Researcher: The target is an alpha-amylase inhibitor from Amycolatopsis, or possibly one domain of it, and the binder is an antibody Fv.

Target: MTTIWRWTAALAATLGAISLTTAAPAFAAETAKVAPAEAAPSCFSVRQWEDLKITGFRSYAEVKNNCSRAYRVRVIWKLDFDGSCKSVLPGTGFTEWRQGKMPSVDEIRLC

Starting Fv: VH: EVQLLESGPGLVKPSQTLSLTCTVSGGSISTERRYWSWIRQHPGKGLEWIGYIYPGGTALYNPSLKSRVAMSVDTSKNQFSLTLSSVTAADTAVYYCARLGTINLPLDIWGQGTLVTVSS VL: DIQMTQSPSSLSASVGDRVTIACRASQSINQYLNWYQQKPGKAPKLLIYAADILESGVPSRFSGSGSGTDFTLTISSVRPEDFATYFCQQSDDILLTFGQGTKVDIK

Structure prediction before any mutation:
């Protein structure tokens, strides 16, 4: 049993993908020392809720890309660490959470 | 309710092309706005993702298979298809088609699977 | 490349036992993990997405937890129908990868 398919994940993203994992983020980083942080397009949507777990309350955010193209985005949280940069295909989304009731989403930011 | 069914030959000779079709019923590929996927499971082993495709021809493939794999959608027949070229015994597996969910990319509906054996 | 490692590879449990299955990612995947159940001769079935959200129709005895690199699937009181192999799958990367599976046998 080999791990070959796991090994090549980063490179394959450039081939059949909606250009969400192409060199665009790398080109942006390579061509600019510091780029201004930009909000995600308004076609991104966020739904928030809380849930009580054994370890206390959690604040959830569901982020959805309702745009026609892929973007790389991160969740900017109030009162907790920001999310990592994530590629999001058109029509798809993801869920994040932070511990407690106080964290909430500030914005969804391009990265 | 949406259901998926794989079809195609169960036996393929080495160096030939494996071709499979997934037929969708109880729903429409053209209206669901989903990604459609192929996954395989080698005998006695785990799951390997092959790729997924959006209607209109946009596809993403597992890099380890990319040079040999192609996927397509035929919305008029409510089907999507997989081809894998230059097969060897290592391509013997149960092949599944599945629908990709929208939040966190789960595979939320699966076909029953079809065994493809690559043998002389 | 995100490698998913499950433990244990197999376990046996009596009806009513609490069963815990671990899944570890080779790098942080935040909360982007899905769990599947596969019974012998059948296709996998989605149980949990986003680490801890139950799919519709999944019994409440199933739960998921974890974030970052370490994740857990728990069956609070195992039943005979829970005899199956369980897989985790990450979706932090759009190139999907699965754990190798954990077989749960009922004593």
């Amino acid at each position: 049993m080999t791990t070959i398919w796991r090994w090549t994940a980063a490179l394959a993203a450039t081939l059949g993908a909606i250009s969400l994992t192409t060199a665009a983020p790398a080109f942006a980083a390579e061509t600019a020392k510091v780029a201004p942080a930009e909000a995600a397009p308004s076609c991104f949507s966020v739904r928030q809720w809380e849930d009580l777990k054994i370890t206390g309350f959690r604040s959830y955010a569901e982020v959805k890309n309702n745009c026609s193209r892929a973007y790389r985005v991160r969740v900017i949280w109030k009162l907790d660490f920001d999310g990592s940069c994530k590629s999001v295909l058109p029509g798809t989304g993801f869920t994040e959470w932070r511990q407690g009731k106080m964290p909430s989403v500030d914005e969804i930011r391009l990265c | 309710e949406v259901q998926l069914l794989e079809s195609g030959p169960g036996l393929v000779k080495p160096s030939q092309t494996l071709s499979l079709t997934c037929t969708v019923s109880g729903g429409s590929i053209s209206t669901e706005r989903r990604y459609w996927s192929w996954i395989r499971q080698h005998p006695g082993k785990g799951l390997e993702w092959i790729g997924y495709i959006y209607p209109g021809g946009t596809a993403l493939y597992n890099p380890s298979l990319k040079s040999r794999v192609a996927m397509s959608v035929d919305t008029s027949k409510n089907q999507f298809s997989l081809t894998l070229s230059s097969v060897t015994a290592a391509d013997t597996a149960v092949y599944y088609c599945a629908r990709l969910g929208t939040i966190n990319l789960p595979l939320d509906i699966w076909g029953q699977g079809t065994l493809v054996t690559v043998s002389s | 490349d995100i490698q998913m490692t499950q433990s244990p590879s197999s376990l046996s449990a009596s009806v009513g036992d609490r069963v815990t299955i671990a899944c570890r990612a080779s790098q942080s995947i935040n909360q982007y993990l899905n769990w599947y159940q596969q019974k012998p001769g059948k296709a996998p079935k989605l149980l949990i997405y986003a680490a801890d959200i139950l799919e519709s129709g999944v019994p409440s005895r199933f739960s998921g937890s974890g974030s970052g690199t370490d994740f857990t699937l728990t069956i609070s009181s195992v039943r005979p129908e829970d005899f199956a192999t369980y897989f985790c799958q990450q979706s932090d990367d759009i190139l999907l990868t699965f754990g190798q599976g954990t077989k749960v046998d009922i004593k």

Where is the site?

Modeller: It lies mainly on the strands and loops from Ser84 to Trp97, with Arg58 and Glu62 nearby. H: and L: mark the binder's heavy and light chains, each numbered sequentially, and unprefixed residues are the target's. Every structure and binding effect here is a computed estimate, not a measurement. Each mutant is compared with the parent, the best design so far.

Researcher: Does proline in place of H:Thr102 strengthen or weaken the complex?

Modeller: Neither, by prediction, so the parent stays. This CDR-H3 residue hydrogen-bonds to Gly93 backbone to backbone, and proline keeps that bond although the pose shifts.

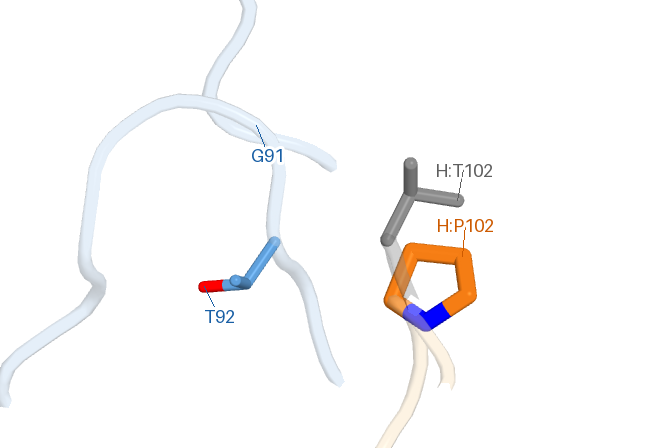
Proline in place of H:Thr102 near Gly91 and Thr92, with the old side chain gray, the new one orange and target residues blue. Each close-up shows one of several predicted models, with close polar atoms joined by dashes; only those that persist from model to model count as bonds in the text.

Researcher: With histidine in place of L:Gln31, does binding drop?

Modeller: No, predicted binding climbs, and this mutant becomes the parent. In CDR-L1, glutamine lies against Trp97 and bonds to its backbone. Histidine packs against both Glu96 and Trp97 and hydrogen-bonds to the latter. As the pose shifts, H:Asn104 and L:Tyr32 gain bonds to Thr95, and L:Asp92 forms a salt bridge with Lys86. These probably outweigh the lost contacts of L:Tyr32 with Glu96 and L:Asp52 with Tyr60.

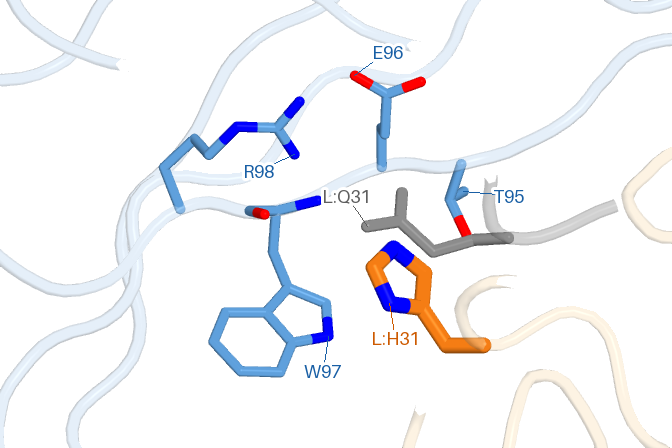
Histidine in place of L:Gln31, beside Glu96 and Trp97.

Researcher: Is the binder worse with asparagine in place of L:Asp52?

Modeller: Yes, it is predicted to bind far worse. The CDR-L2 aspartate forms a salt bridge with Arg58, whereas the neutral amide only rests against Trp97. The bridge from L:Asp92 to Lys86 goes too. Since the two side chains are similar in size, charge seems to be what matters.

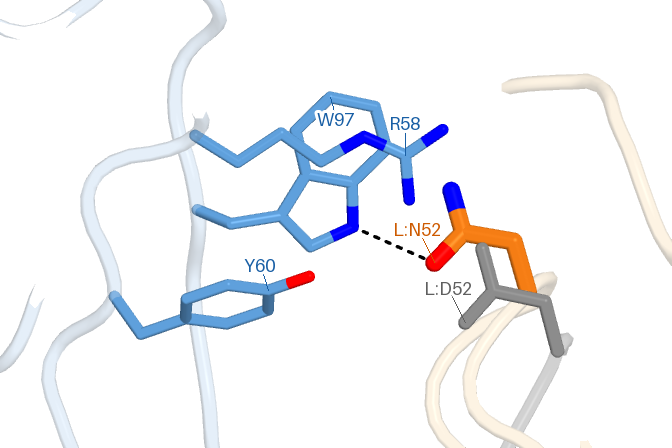
Asparagine in place of L:Asp52, with Arg58, Tyr60 and Trp97.

Researcher: Is the effect of histidine in place of H:Asn104 positive, negative or null?

Modeller: Strongly negative in the prediction. This CDR-H3 asparagine bonds to the Gly93 backbone and to both backbone and side chain of Thr95. Histidine keeps all of that and adds packing on Phe94 and Thr95, so the contacts don't explain the loss. The pose moves, perhaps to accommodate the ring.

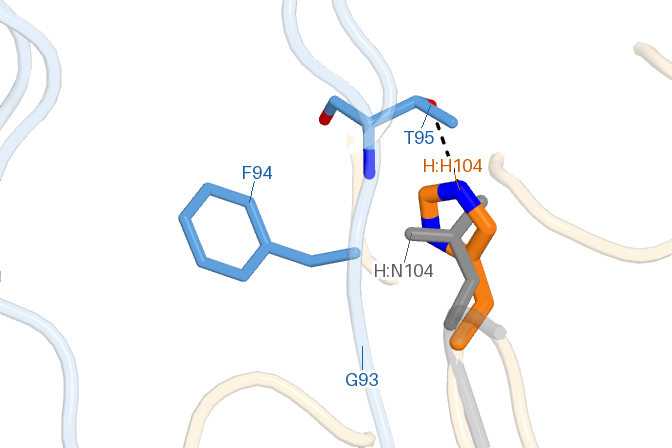
Histidine in place of H:Asn104, along Gly93, Phe94 and Thr95.

Researcher: Does lysine in place of L:Ile94 loosen the hold on the target?

Modeller: Yes, the modelled hold is much reduced. Isoleucine in CDR-L3 packs against Ser87 and Leu89, while lysine only grazes Leu89. A flexible, charged chain is probably a poor partner for that hydrophobic side chain.

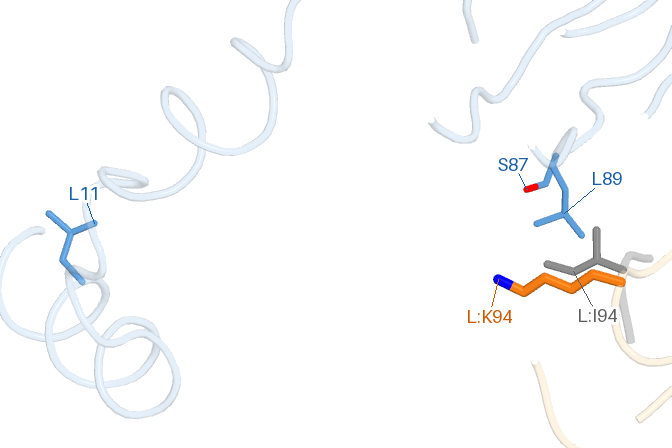
Lysine in place of L:Ile94, near Ser87 and Leu89.

Researcher: If we put serine in place of H:Ile103, do we lose affinity?

Modeller: Yes, predicted affinity falls sharply. This CDR-H3 isoleucine covers Glu62, Gly93 and Phe94. Serine gives that up for a hydrogen bond to Thr95, while H:Tyr35 and L:Tyr32 lose their bonds to the target's backbone. A small polar group apparently cannot replace the nonpolar bulk.

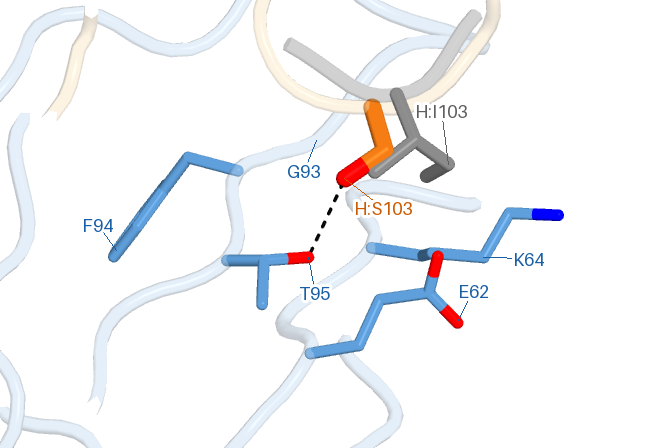
Serine in place of H:Ile103, with Glu62, Gly93, Phe94 and Thr95.

Researcher: Does arginine in place of L:Asp52 strengthen or weaken the complex?

Modeller: It weakens the modelled complex greatly. Arginine bonds to Tyr60, but the salt bridge is gone and a positive charge now sits close to Lys53 and Arg58. Together with the asparagine mutant, this suggests the patch needs an acidic partner.

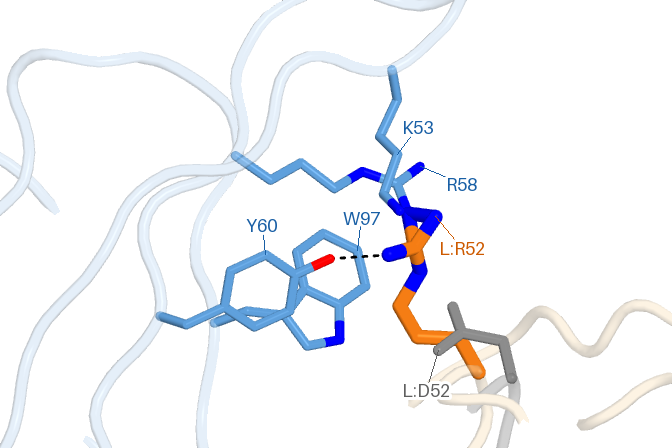
Arginine in place of L:Asp52, near Lys53, Arg58 and Tyr60.

Researcher: With threonine in place of L:Ile53, does binding drop?

Modeller: No, computed binding climbs, so this swap joins L:His31 in the parent. Neither residue at this CDR-L2 position makes a lasting contact with the target, and the only change elsewhere is that L:His31 stops packing on Glu96. The contacts leave the gain unexplained.

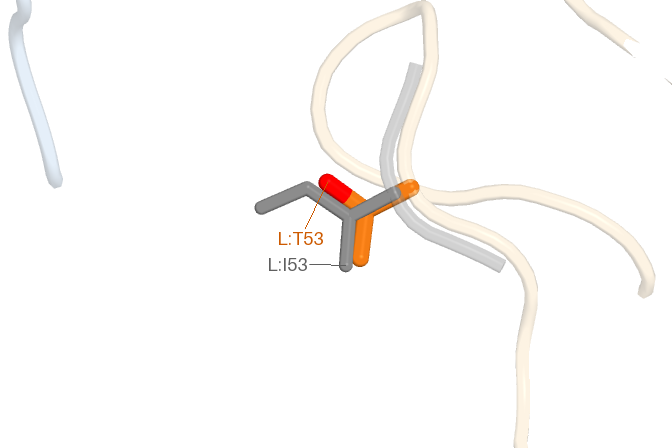
Threonine in place of L:Ile53, with no target residue close enough to draw.

Researcher: Is the binder worse with leucine in place of H:Asn104?

Modeller: Yes, far worse by prediction. Leucine keeps the backbone bond to Gly93 and leans on Phe94, but both bonds to Thr95 disappear and the pose shifts. Histidine keeps those bonds and still suffers, so the position seems to need asparagine's compact shape, beyond mere polarity.

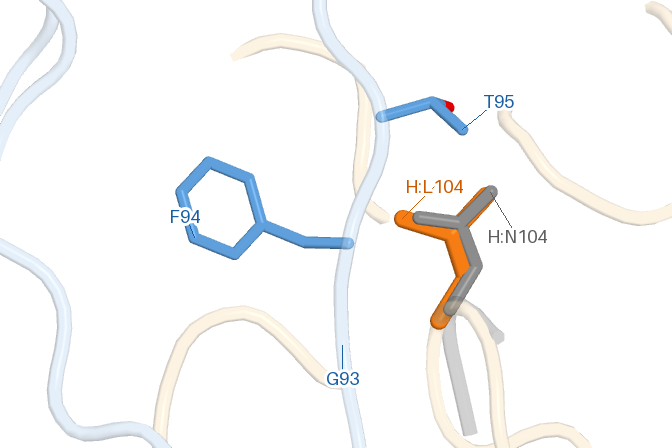
Leucine in place of H:Asn104 by Gly93, Phe94 and Thr95, with the old binder laid onto the new pose.

Researcher: What effect does threonine in place of H:Tyr35 have on affinity?

Modeller: A large negative one, as modelled. The CDR-H1 tyrosine packs on Leu89 and Thr92 and bonds to the Pro90 backbone. Threonine, presumably too short, makes no stable contact. H:Tyr54 picks up Pro90 in the shifted pose, but that doesn't compensate.

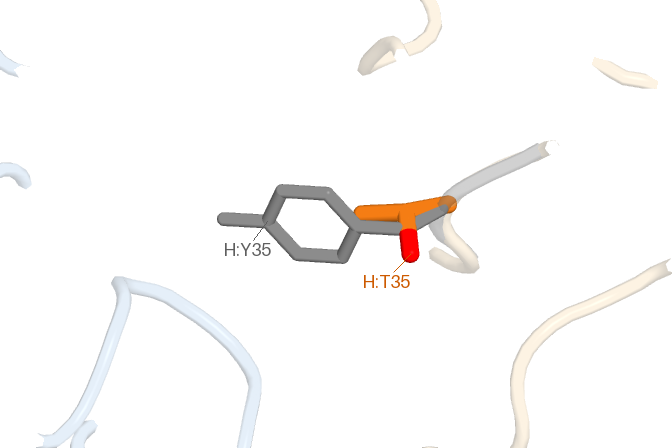
Threonine in place of H:Tyr35, with the old binder laid onto the new pose and no target residue close enough to draw.

Researcher: Does valine in place of H:Thr102 reduce the hold?

Modeller: No, the predicted hold is about the same, and the parent stays. Valine keeps the backbone bond to Gly93 and adds packing against Lys64 and Thr92, to no clear benefit. As with proline, the threonine hydroxyl looks dispensable.

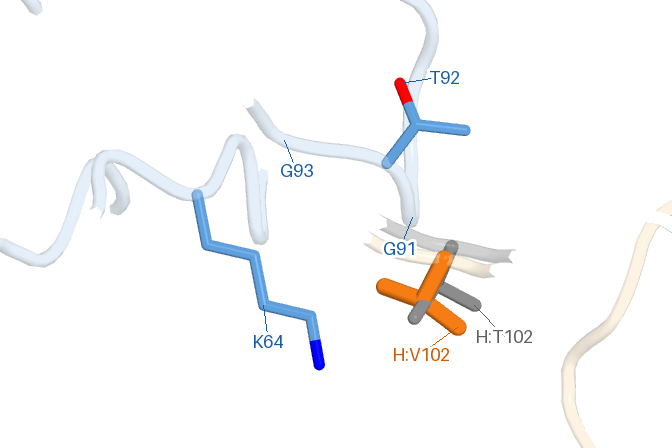
Valine in place of H:Thr102, among Lys64, Thr92 and Gly93.

Researcher: With proline in place of L:Tyr32, do we lose affinity?

Modeller: Yes, computed affinity falls. This CDR-L1 tyrosine lies against Lys86 and Phe94 and bonds to the Thr95 backbone. Proline keeps none of these contacts, probably for lack of reach. The pose shifts, and L:Asp92 loses its backbone bond to Lys86.

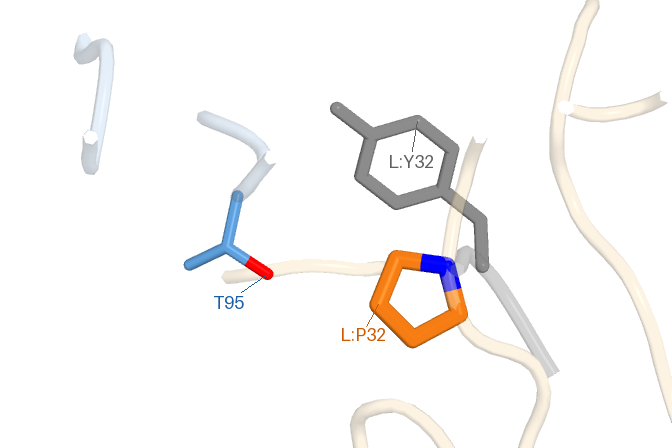
Proline in place of L:Tyr32 near Thr95, with the old binder laid onto the new pose.

Researcher: Does aspartate in place of L:Tyr32 strengthen or weaken the complex?

Modeller: It is predicted to weaken it. Aspartate forms a salt bridge with Lys86 but gives up the ring's packing and its bond to Thr95. The pose moves, costing H:Asn104 a bond to Thr95 and L:Asp92 its backbone bond to Lys86. A charge pair seems worth less here than the aromatic ring.

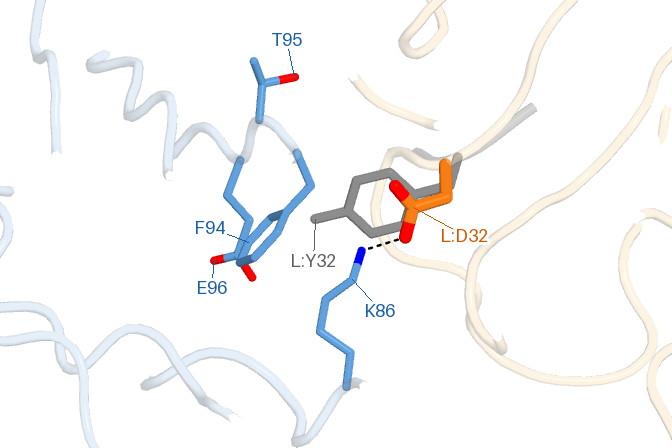
Aspartate in place of L:Tyr32, with Lys86, Phe94 and Thr95.

Researcher: With tryptophan in place of H:Ile103, does binding drop?

Modeller: Yes, predicted binding drops steeply. Tryptophan touches the same residues as isoleucine now does, Glu62, Lys64, Gly93 and Phe94, so the contacts offer no explanation. Given the serine result, the spot may suit only a medium-sized hydrophobic group.

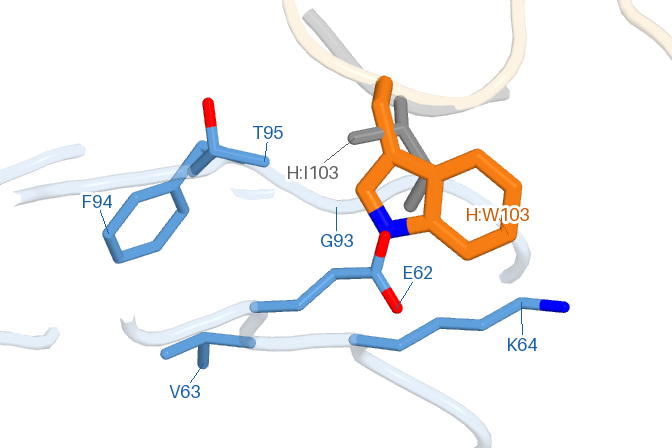
Tryptophan in place of H:Ile103, against Glu62, Lys64, Gly93 and Phe94.

Researcher: Is the binder worse with glutamine back in place of L:His31?

Modeller: Yes, it is expected to bind worse. Both residues pack on Trp97, and glutamine regains its bond to that backbone. But the bond from L:Tyr32 to Thr95 and the bridge from L:Asp92 to Lys86 vanish, despite other bonds forming to Glu96 and Lys86. Both arrive with histidine and leave with it, suggesting that it helps by positioning the nearby loops.

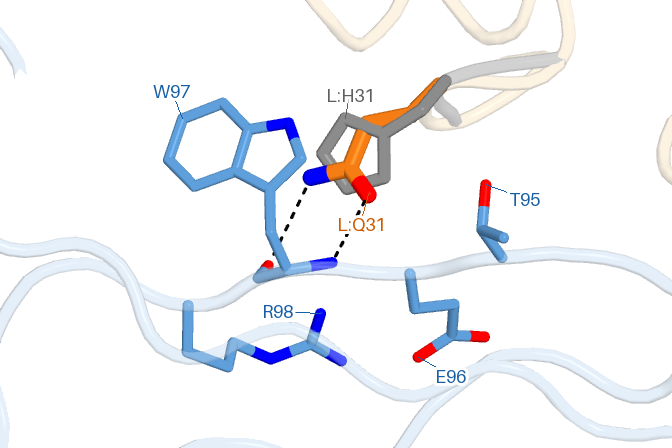
Glutamine in place of L:His31 beside Glu96 and Trp97, with the old binder laid onto the new pose.

Researcher: Is the effect of valine in place of H:Arg33 positive, negative or null?

Modeller: Strongly negative, by prediction. This CDR-H1 arginine has no persistent target contact, and valine merely brushes Gly91, so the contacts don't account for it. Arginine may support the loop's shape, but that is a guess.

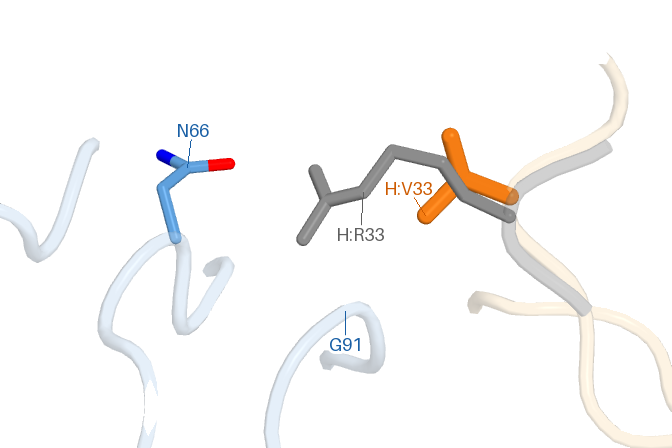
Valine in place of H:Arg33, near Asn66 and Gly91.

Researcher: Does serine in place of H:Thr102 loosen the hold?

Modeller: Yes, the predicted hold is far weaker. The pose is too uncertain to say whether the Gly93 bond survives. Threonine, valine and proline all restrict the backbone more than serine does, so the loop may need that stiffness.

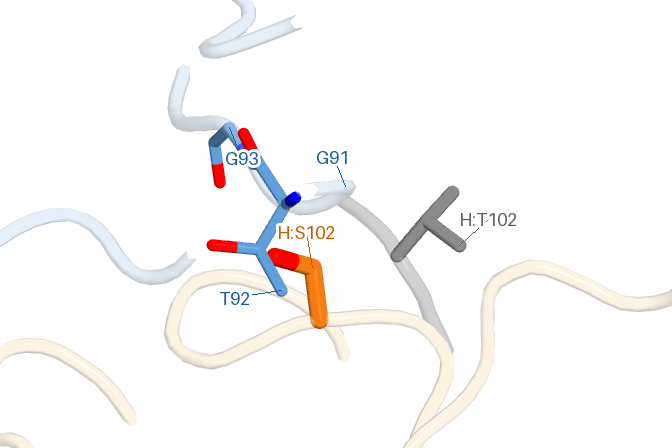
Serine in place of H:Thr102 near Gly91, Thr92 and Gly93, with the mutant laid onto the parent's pose.

Researcher: If we put serine in place of H:Leu105, do we lose affinity?

Modeller: Yes, predicted affinity falls heavily, and no reliable pose emerges. Leucine packs against Thr92, and its bulk may also brace CDR-H3, which a small polar residue would do poorly.

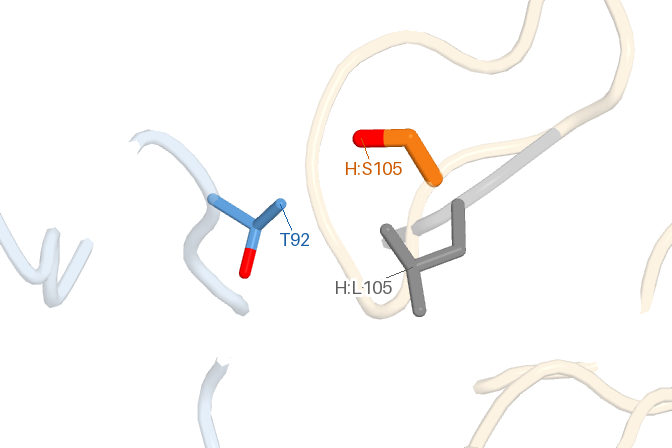
Serine in place of H:Leu105 near Thr92, with the mutant laid onto the parent's pose.

Researcher: Which design is best overall?

Modeller: The one with histidine in place of L:Gln31 and threonine in place of L:Ile53. It is predicted to bind far better than the start, with a confidently modelled interface.

Its sequence: VH: EVQLLESGPGLVKPSQTLSLTCTVSGGSISTERRYWSWIRQHPGKGLEWIGYIYPGGTALYNPSLKSRVAMSVDTSKNQFSLTLSSVTAADTAVYYCARLGTINLPLDIWGQGTLVTVSS VL: DIQMTQSPSSLSASVGDRVTIACRASQSINHYLNWYQQKPGKAPKLLIYAADTLESGVPSRFSGSGSGTDFTLTISSVRPEDFATYFCQQSDDILLTFGQGTKVDIK

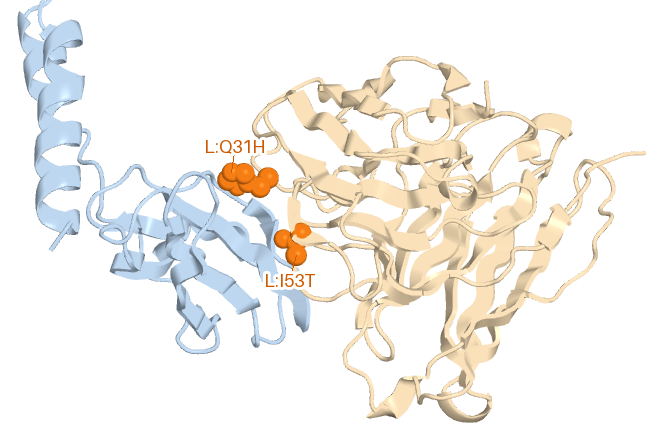
The whole final complex, with the target pale blue, the binder pale orange and side chains that differ from the start as orange spheres.

Researcher: What does this target want from a binder?

Modeller: The predictions favor a CDR-H3 that pairs with the backbone at Gly93. That means threonine, valine or proline at H:102, medium-sized hydrophobic residues at H:103 and H:105, and asparagine at H:104 to bond with Thr95. They favor tyrosine at H:35 and isoleucine at L:94 around Leu89, tyrosine at L:32 against Lys86 and Phe94, and histidine at L:31 on Trp97. Aspartates at L:52 and L:92 pair with Arg58 and Lys86. Threonine at L:53 and arginine at H:33 are preferred for reasons the contacts don't reveal.

They argue against neutral or positive residues facing Arg58, lysine beside Leu89, shrinking either tyrosine, serine at H:102, H:103 or H:105, and bulkier side chains at H:103 or H:104, even when the contacts appear intact.